Substitutions in an antibody Fv modelled against a bacterial cofactor biosynthesis domain

The starting design was an antibody Fv placed against a bacterial dinitrogenase iron-molybdenum cofactor biosynthesis domain-containing protein. Its heavy chain (HC) sat across a target helix and the neighboring loops, while its light chain (LC) touched the loop following that helix. All structures and binding effects described here were computed, and none was measured at the bench.

Target sequence: MKIAITAETSQGLDSQVAQHFGHAPYFILVDIEDGAVTATRDIANPFAEAHQPGEIPEFIRQQNAEVMLSGGMGGRAIEFFTQAGIKTATGATGTVRESLEKYLGGTLVAAAPCAESVAHGHG

Starting design: VH: DVQLQESGPGLVKPSQSLSLTCSVTGYSIDKFQALNWIRQFPGNKLEWMGYILRSGKTYYNPSLKNRVSITRDTSKNQFFLKLNSVTAEDTARYYCTRTYENDQYWGQGTLVTVSA VL: DIVMTQSQKFMSTSVGDRVSITCKASQNVGLGLAWYQQKPGQSPKLLIYSATNRATGVPDRFTGSGSGTDFTLTINNMKSEDLADYFCQQNGPNYSTFGAGTKLELK

Structure prediction before any mutation:
């Protein structure tokens, strides 16, 4: 499976998770097979400084990600991913590796696809 | 197939420590997953006690944080529960579990009785 | 602490019935809720994760619904093999709690 995670730096699995989806400077794309990492790819967010609604979620969809992990995510982004069949989870903290461990261990909460479930975060 | 098997003493005296081993076969515990301990009291109430991740990081139920520790030995493919200062209220069936994404494997559980 | 309440400890039912089991969280847990089935002498088995998604191999007569604080497990066309204890669980990255369970019994 292919998982995208928001990151503050370009240090692969050792990158710190970014807390805001819309302003994350990097995304880390991780390929997982049978509980093991098989590949990683660090990509810069081309929309980190400025973006229109939907540009970042569409960029992630174009990477063929099946899951999007972040510290936080706005309701519009969650709705986009839900409609695209991309699973989402928020509450990721620490390193990308730590958040991946929690997600694959079944302990990250799936993001709810509505504005009232996310106060006023960017999406 | 993945199998988990709990082992350890079935009887523990109050104020002592409870120590259990989970032996895992058919899957390496040195992969991305959550390895949990869950107990079930008389009357069927379930309590999550904690988990350990591939990195060795642990997370515990806040109600047990000061009494519980979870460790592992990847060379033996085993992980462990230690519960300190037990009382009769710790009498339960103790399960070890493995979660990967949305797949779960449970041991059969081992009954531990805390009695004088 | 997040308390999970299953208000009915026992429910009487018959084969073929539609059965609804409820679970209420003391705080908003979003979609972070799972349902488990436990038959006598067996370990619990995951039925539903993320409030609405069936685990692998779970029949489609089991459906989960709800979000936030109020959740329901529904069994359509109840079968004798569905007689069991049912537990809800909130799970998060740092800790998890279970409801006290609901036992389905034949009338």
């Amino acid at each position: 499976m292919k998982i995208a995670i928001t990151a503050e730096t370009s240090q692969g699995l050792d990158s710190q998770v970014a807390q805001h989806f819309g302003h994350a400077p990097y995304f880390i794309l991780v390929d997982i097979e049978d509980g093991a990492v098989t590949a990683t790819r660090d990509i810069a967010n081309p929309f980190a400084e400025a973006h229109q609604p939907g540009e970042i979620p569409e960029f992630i969809r174009q990477q063929n990600a099946e899951v999007m992990l972040s510290g936080g995510m706005g309701g519009r982004a969650i709705e986009f991913f839900t409609q695209a069949g991309i699973k989402t989870a928020t509450g990721a903290t620490g390193t990308v590796r730590e958040s991946l461990e929690k997600y694959l261990g079944g302990t990250l909460v799936a993001a709810a696809p509505c504005a009232e479930s996310v106060a006023h975060g960017h999406g | 197939d993945v199998q988990l098997q709990e082992s350890g003493p079935g009887l523990v005296k109050p104020s002592q420590s409870l120590s259990l081993t989970c032996s895992v076969t058919g899957y390496s515990i040195d992969k991305f997953q959550a390895l949990n301990w869950i107990r079930q009291f008389p009357g069927n109430k379930l309590e999550w006690m904690g988990y350990i991740l591939r990195s060795g990081k642990t997370y515990y139920n806040p109600s047990l944080k000061n009494r519980v520790s979870i460790t592992r030995d990847t060379s033996k493919n085993q992980f462990f529960l230690k519960l300190n200062s037990v009382t009769a209220e710790d009498t339960a069936r103790y399960y070890c579990t493995r979660t990967y994404e949305n797949d779960q494997y449970w041991g059969q559980g081992t009954l531990v009785t805390v009695s004088a | 602490d997040i308390v999970m309440t299953q208000s009915q400890k026992f429910m009487s039912t018959s084969v073929g019935d539609r059965v609804s089991i409820t679970c209420k969280a003391s705080q908003n847990v979003g979609l972070g809720l799972a349902w488990y089935q436990q038959k006598p002498g067996q370990s619990p088995k995951l039925l539903i994760y993320s409030a609405t998604n069936r685990a692998t191999g779970v029949p489609d007569r089991f459906t989960g619904s709800g979000s936030g604080t109020d959740f329901t497990l529904t069994i359509n066309n109840m079968k004798s093999e569905d007689l069991a204890d049912y537990f809800c669980q909130q799970n998060g990255p740092n800790y998890s709690t279970f409801g006290a369970g609901t036992k389905l019994e034949l009338k």

Residues are numbered sequentially along each chain, not by an antibody numbering scheme. In CDR-H1, HC Lys31 formed a salt bridge with target Asp34, and HC Phe32 lay between target Gly35 and the helix carrying Leu100, Glu101 and Leu104. CDR-H2 met the charged residues of that helix, and CDR-H3 covered its end. Each round tested one substitution against the current lead, initially the starting design.

In round 1, HC Phe32Lys was predicted to bind much more weakly. The phenylalanine had packed against target Gly35, Val37, Leu100, Glu101 and Leu104, with a backbone hydrogen bond to Gly35. The lysine variant could not be placed reliably. A flexible, charged side chain was probably a poor replacement for a ring on this largely nonpolar patch.

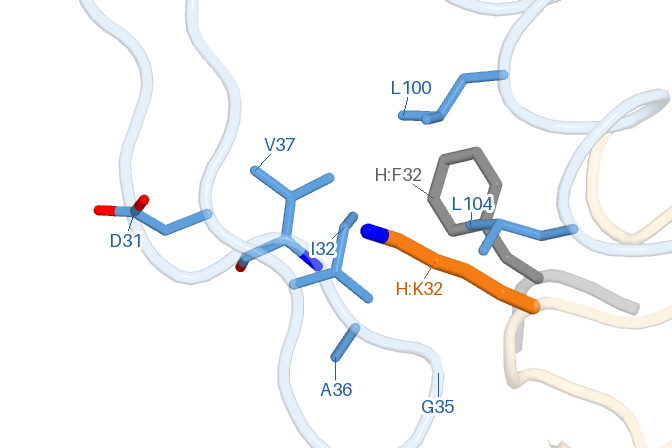
HC Phe32Lys laid onto the earlier design's pose near target Gly35, Val37, Leu100 and Leu104, with the old side chain gray, the new one orange and target residues blue. Only one of the repeated predictions is pictured each time, with dashes for its possible hydrogen bonds; a bond that most other predictions lack is treated as absent in the text.

Round 2 introduced LC Asn91Lys in CDR-L3, which was predicted to bind better. The asparagine had only brushed target Gly106, Thr107 and Val109, whereas the lysine hydrogen bonded to the backbone of Gly106. Its greater reach plausibly brought a donor to a carbonyl in this loop. The variant became the current lead.

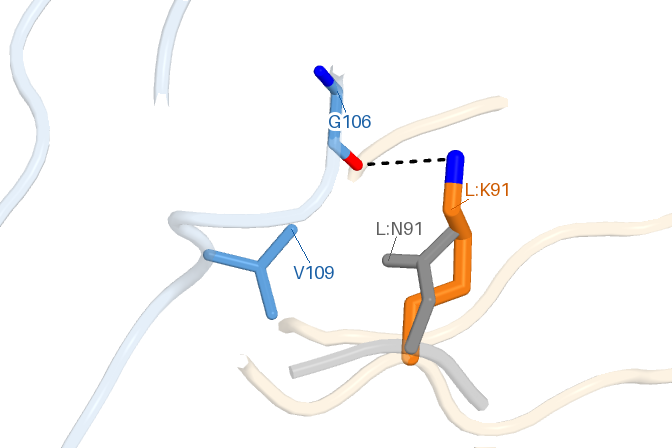
LC Asn91Lys with target Gly106 and Val109.

HC Tyr27Gly, in round 3, was computed to be highly unfavorable. This CDR-H1 tyrosine had merely grazed target Asp34 and Gly35, yet the glycine variant had no dependable binding pose. Such light contacts did not explain the loss. The ring may instead have supported the loop that presents HC Lys31 and Phe32.

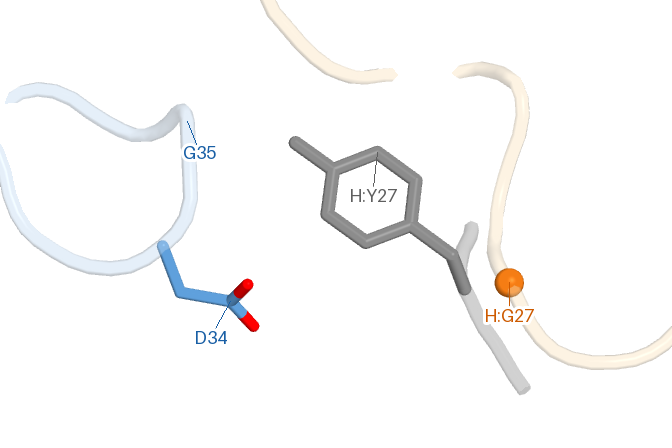
HC Tyr27Gly beside target Asp34 and Gly35.

Round 4 tested HC Tyr100Val in CDR-H3, and the variant was predicted to bind far worse. The tyrosine had rested against target Gly35 and Leu104 and hydrogen bonded to the Gly35 backbone. With valine, the pose was uncertain. A short, branched side chain with no hydroxyl presumably could not bridge the target's loop and helix in the same way.

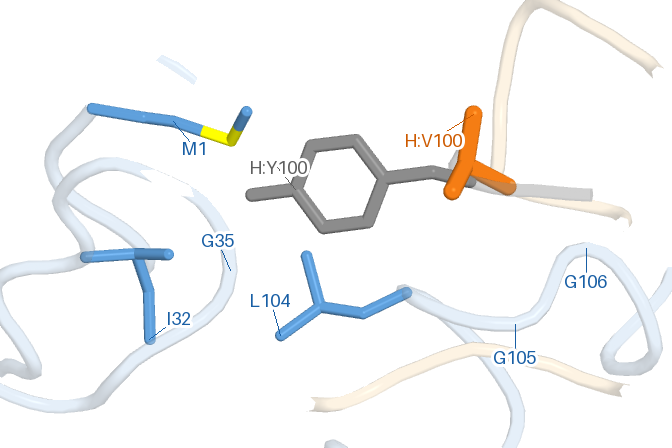
HC Tyr100Val with target Met1, Ile32, Gly35 and Leu104.

In round 5, HC Ser55Ala in CDR-H2 was predicted to bind much more weakly. The serine had hydrogen bonded to target Glu101 through both its backbone and its side chain, while the alanine kept only a marginal contact. Because the two residues differ by just a hydroxyl, that group appeared central to holding the target's carboxylate.

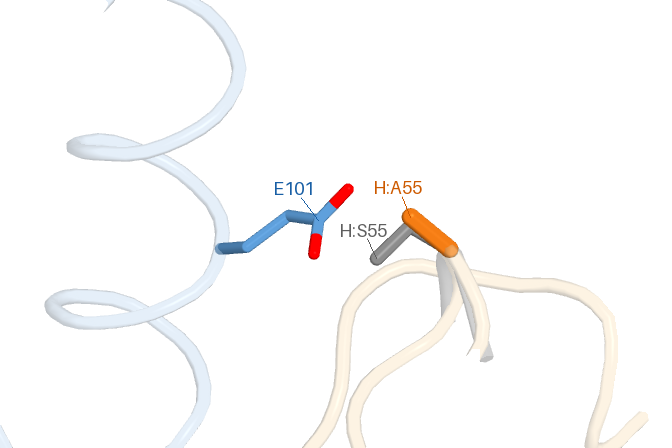
HC Ser55Ala next to target Glu101.

LC Leu31Tyr, in round 6, was computed to be about neutral. The leucine in CDR-L1 had packed against target Ala110, and the tyrosine leaned on Ala112 instead. One small nonpolar contact seemed to have been traded for another, and leucine was retained.

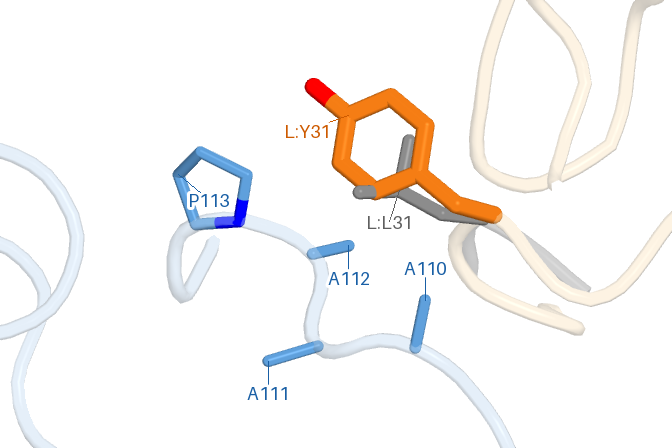
LC Leu31Tyr along target Ala110, Ala111, Ala112 and Pro113.

Round 7 brought HC Asn102Ser in CDR-H3, with essentially no change in predicted binding. The asparagine had been in faint contact with target Lys87, and the serine made no consistent contact with the target. The lost contact apparently contributed little, and the current lead stood.

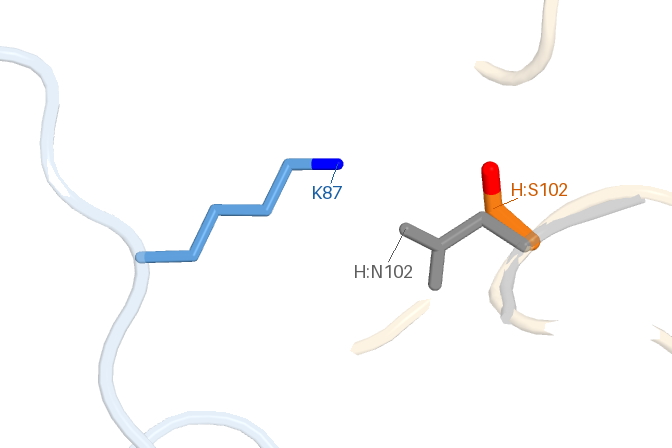
HC Asn102Ser near target Lys87.

In round 8, HC Tyr27Ser was predicted to bind far worse. As with glycine, the tyrosine's slight contact with target Asp34 and Gly35 gave way to a complex that could not be modelled with confidence. Serine is less flexible than glycine and has a hydroxyl, so the two results together pointed to the missing bulk of the ring.

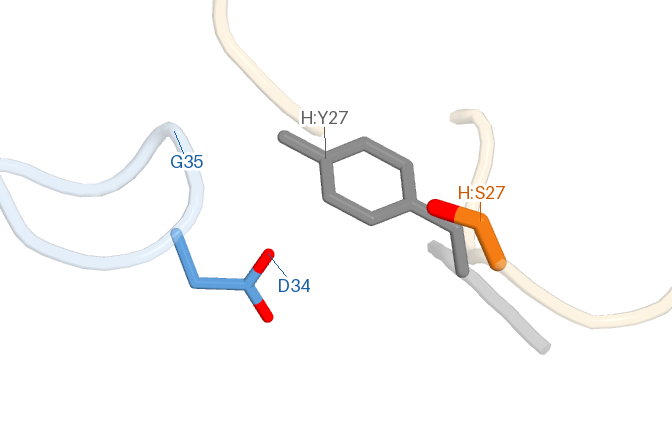
HC Tyr27Ser beside target Asp34 and Gly35.

HC Ser55Lys, in round 9, was computed to be strongly unfavorable. The serine's hydrogen bonds to target Glu101 were exchanged for a long, positive side chain, and no reliable pose emerged. Although lysine can pair with glutamate, this result and the alanine result suggested that the site needed a short donor at close range.

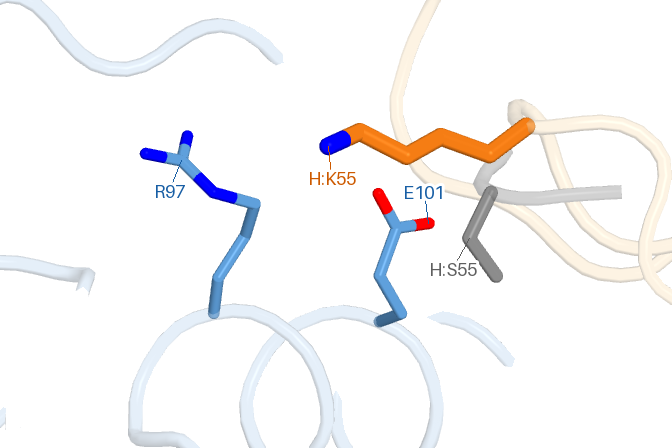
HC Ser55Lys with target Arg97 and Glu101.

Round 10 introduced HC Arg54Phe in CDR-H2, which was predicted to bind more tightly. The arginine had scarcely touched target Glu101, whereas the phenylalanine hydrogen bonded to it through the backbone. Elsewhere, HC Glu101 gained a salt bridge with target Lys87 and a hydrogen bond to target Tyr103, while losing its packing against target Leu104. In the starting design the arginine had lain close to target Arg97, so relief of charge repulsion may have helped, as may the new CDR-H3 contacts. This variant became the current lead.

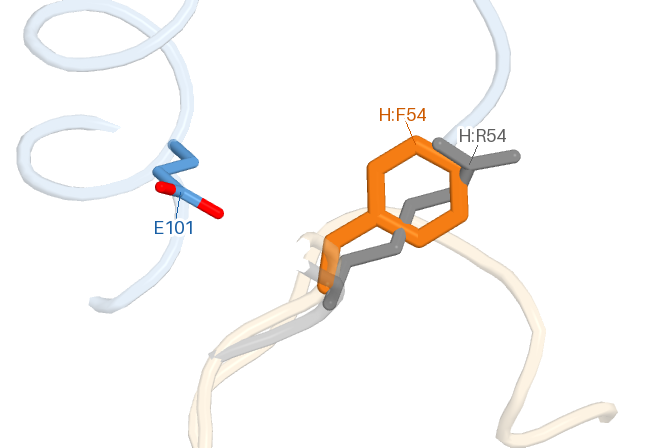
HC Arg54Phe next to target Glu101.

In round 11, HC Phe32Tyr was predicted to bind better. The tyrosine kept the backbone hydrogen bond to target Gly35 and packed against the same residues as the phenylalanine. LC Pro93 came to rest against target Lys102, while HC Phe54 lost its backbone hydrogen bond to target Glu101. The added hydroxyl had no evident partner, so the local contacts did not account for the gain, though the contrast with lysine supported a preference for a ring. The substitution was carried forward.

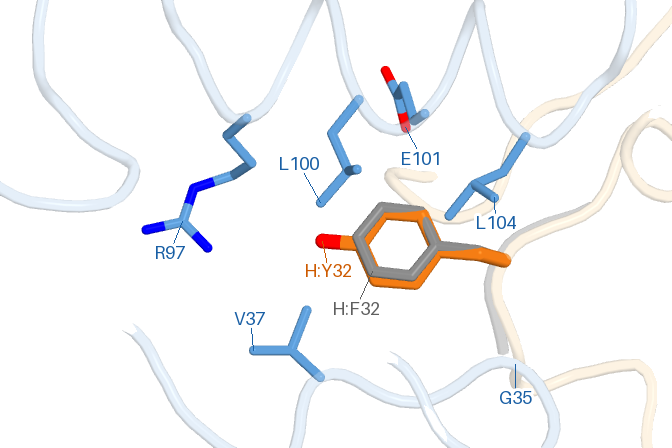
HC Phe32Tyr among target Gly35, Val37, Arg97, Leu100, Glu101 and Leu104.

HC Thr99Val, in round 12, was predicted to bind about as well as the current lead and was not adopted. Both residues at this CDR-H3 position packed against target Gly105. They are similar in shape, which suggested that fit mattered more here than the threonine hydroxyl.

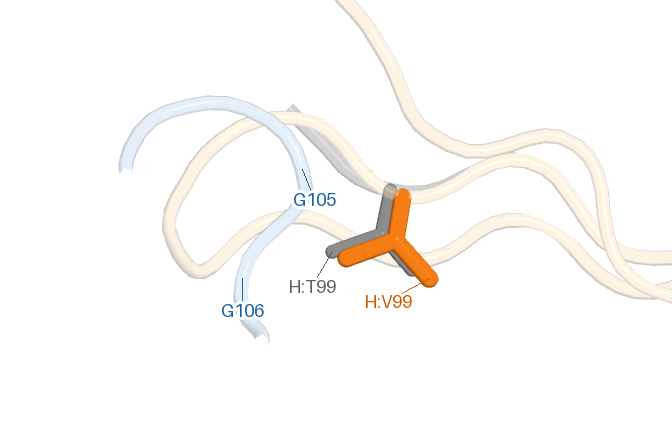
HC Thr99Val with target Gly105 and Gly106.

Round 13 tested HC Ala34Tyr in CDR-H1, and the variant was predicted to bind much more weakly. The alanine had sat against target Gly105 at the end of the helix, and the tyrosine variant had no trustworthy pose. Glycine lets a partner approach the backbone closely, probably leaving no room for a large ring.

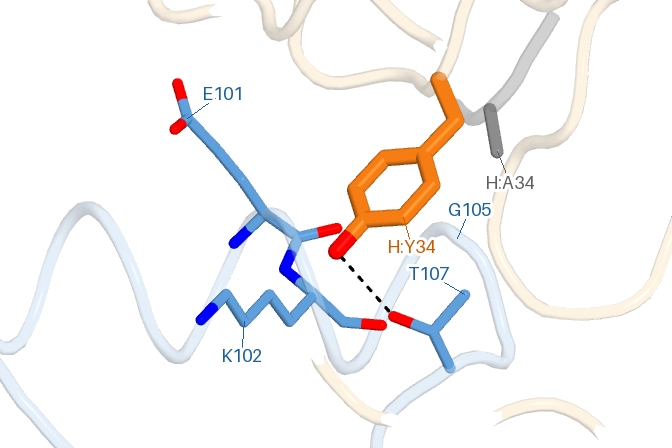
HC Ala34Tyr near target Glu101, Lys102, Gly105 and Thr107.

In round 14, HC Asn102Asp was computed to be unfavorable. The aspartate turned a faint contact with target Lys87 into a salt bridge, but LC Pro93 lost its packing against target Lys102. HC Glu101 had already been paired with that same Lys87, so a second acid may have added too little to offset the lost packing. The asparagine was kept.

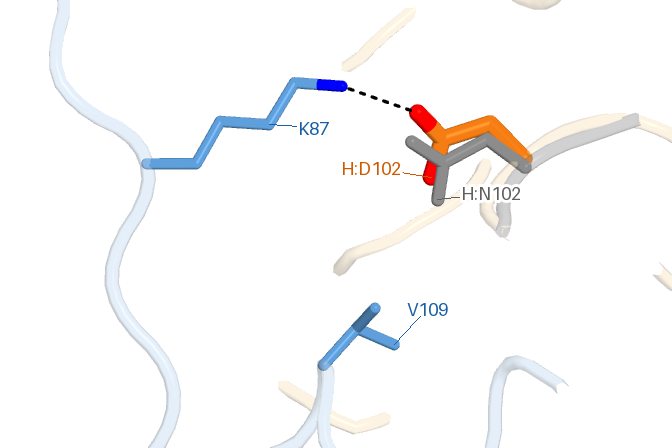
HC Asn102Asp with target Lys87 and Val109.

LC Gly30Ala, in round 15, left predicted binding about the same. The glycine in CDR-L1 had made no lasting target contact, and the alanine just reached target Val109. A methyl group at this edge of the interface seemed to matter little, and the current lead was unchanged.

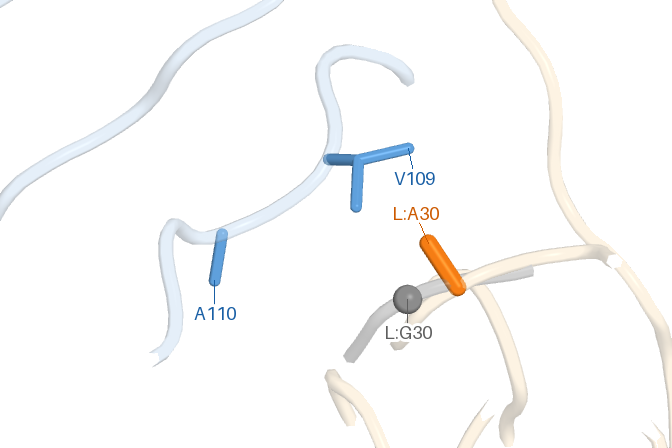
LC Gly30Ala near target Val109 and Ala110.

The best design overall was that of round 11, combining LC Asn91Lys, HC Arg54Phe and HC Phe32Tyr. It was predicted to bind far better than the starting design, and its interface was modelled with confidence.

Final design: VH: DVQLQESGPGLVKPSQSLSLTCSVTGYSIDKYQALNWIRQFPGNKLEWMGYILFSGKTYYNPSLKNRVSITRDTSKNQFFLKLNSVTAEDTARYYCTRTYENDQYWGQGTLVTVSA VL: DIVMTQSQKFMSTSVGDRVSITCKASQNVGLGLAWYQQKPGQSPKLLIYSATNRATGVPDRFTGSGSGTDFTLTINNMKSEDLADYFCQQKGPNYSTFGAGTKLELK

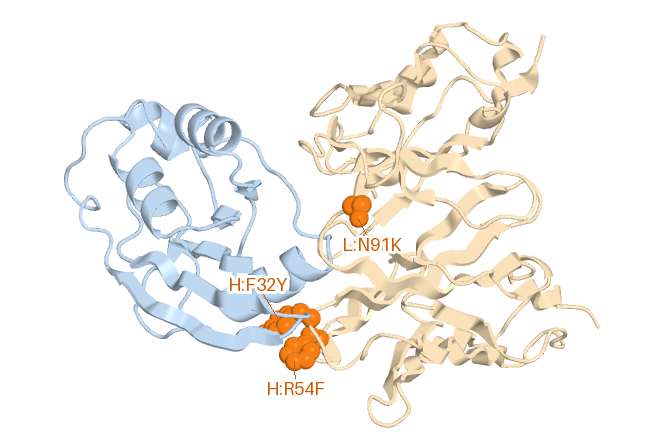
The whole final complex, with the target pale blue, the binder pale orange and the side chains that differ from the start shown as orange spheres.

Overall, the predictions favored a binder that held the end of the target helix between aromatic rings and well-placed hydrogen bonds. The nonpolar patch around target Val37, Leu100 and Leu104 called for a ring at HC 32, preferably tyrosine, with HC Tyr100 alongside and HC Tyr27 probably supporting CDR-H1. Target Glu101 was best met by the short hydroxyl of HC Ser55, with phenylalanine preferred to arginine at HC 54. Target Gly105 suited compact neighbors, namely alanine at HC 34 and threonine or valine at HC 99, and the backbone of target Gly106 suited the long donor of LC Lys91. The salt bridges from HC Lys31 to target Asp34 and from HC Glu101 to target Lys87 were present in the final model, although neither binder residue was varied. LC 30 and LC 31 tolerated the changes tried. The predictions argued against lysine at HC 32, small residues at HC 27 or HC 100, loss of the HC Ser55 hydroxyl, bulk at HC 34 and an extra acid at HC 102.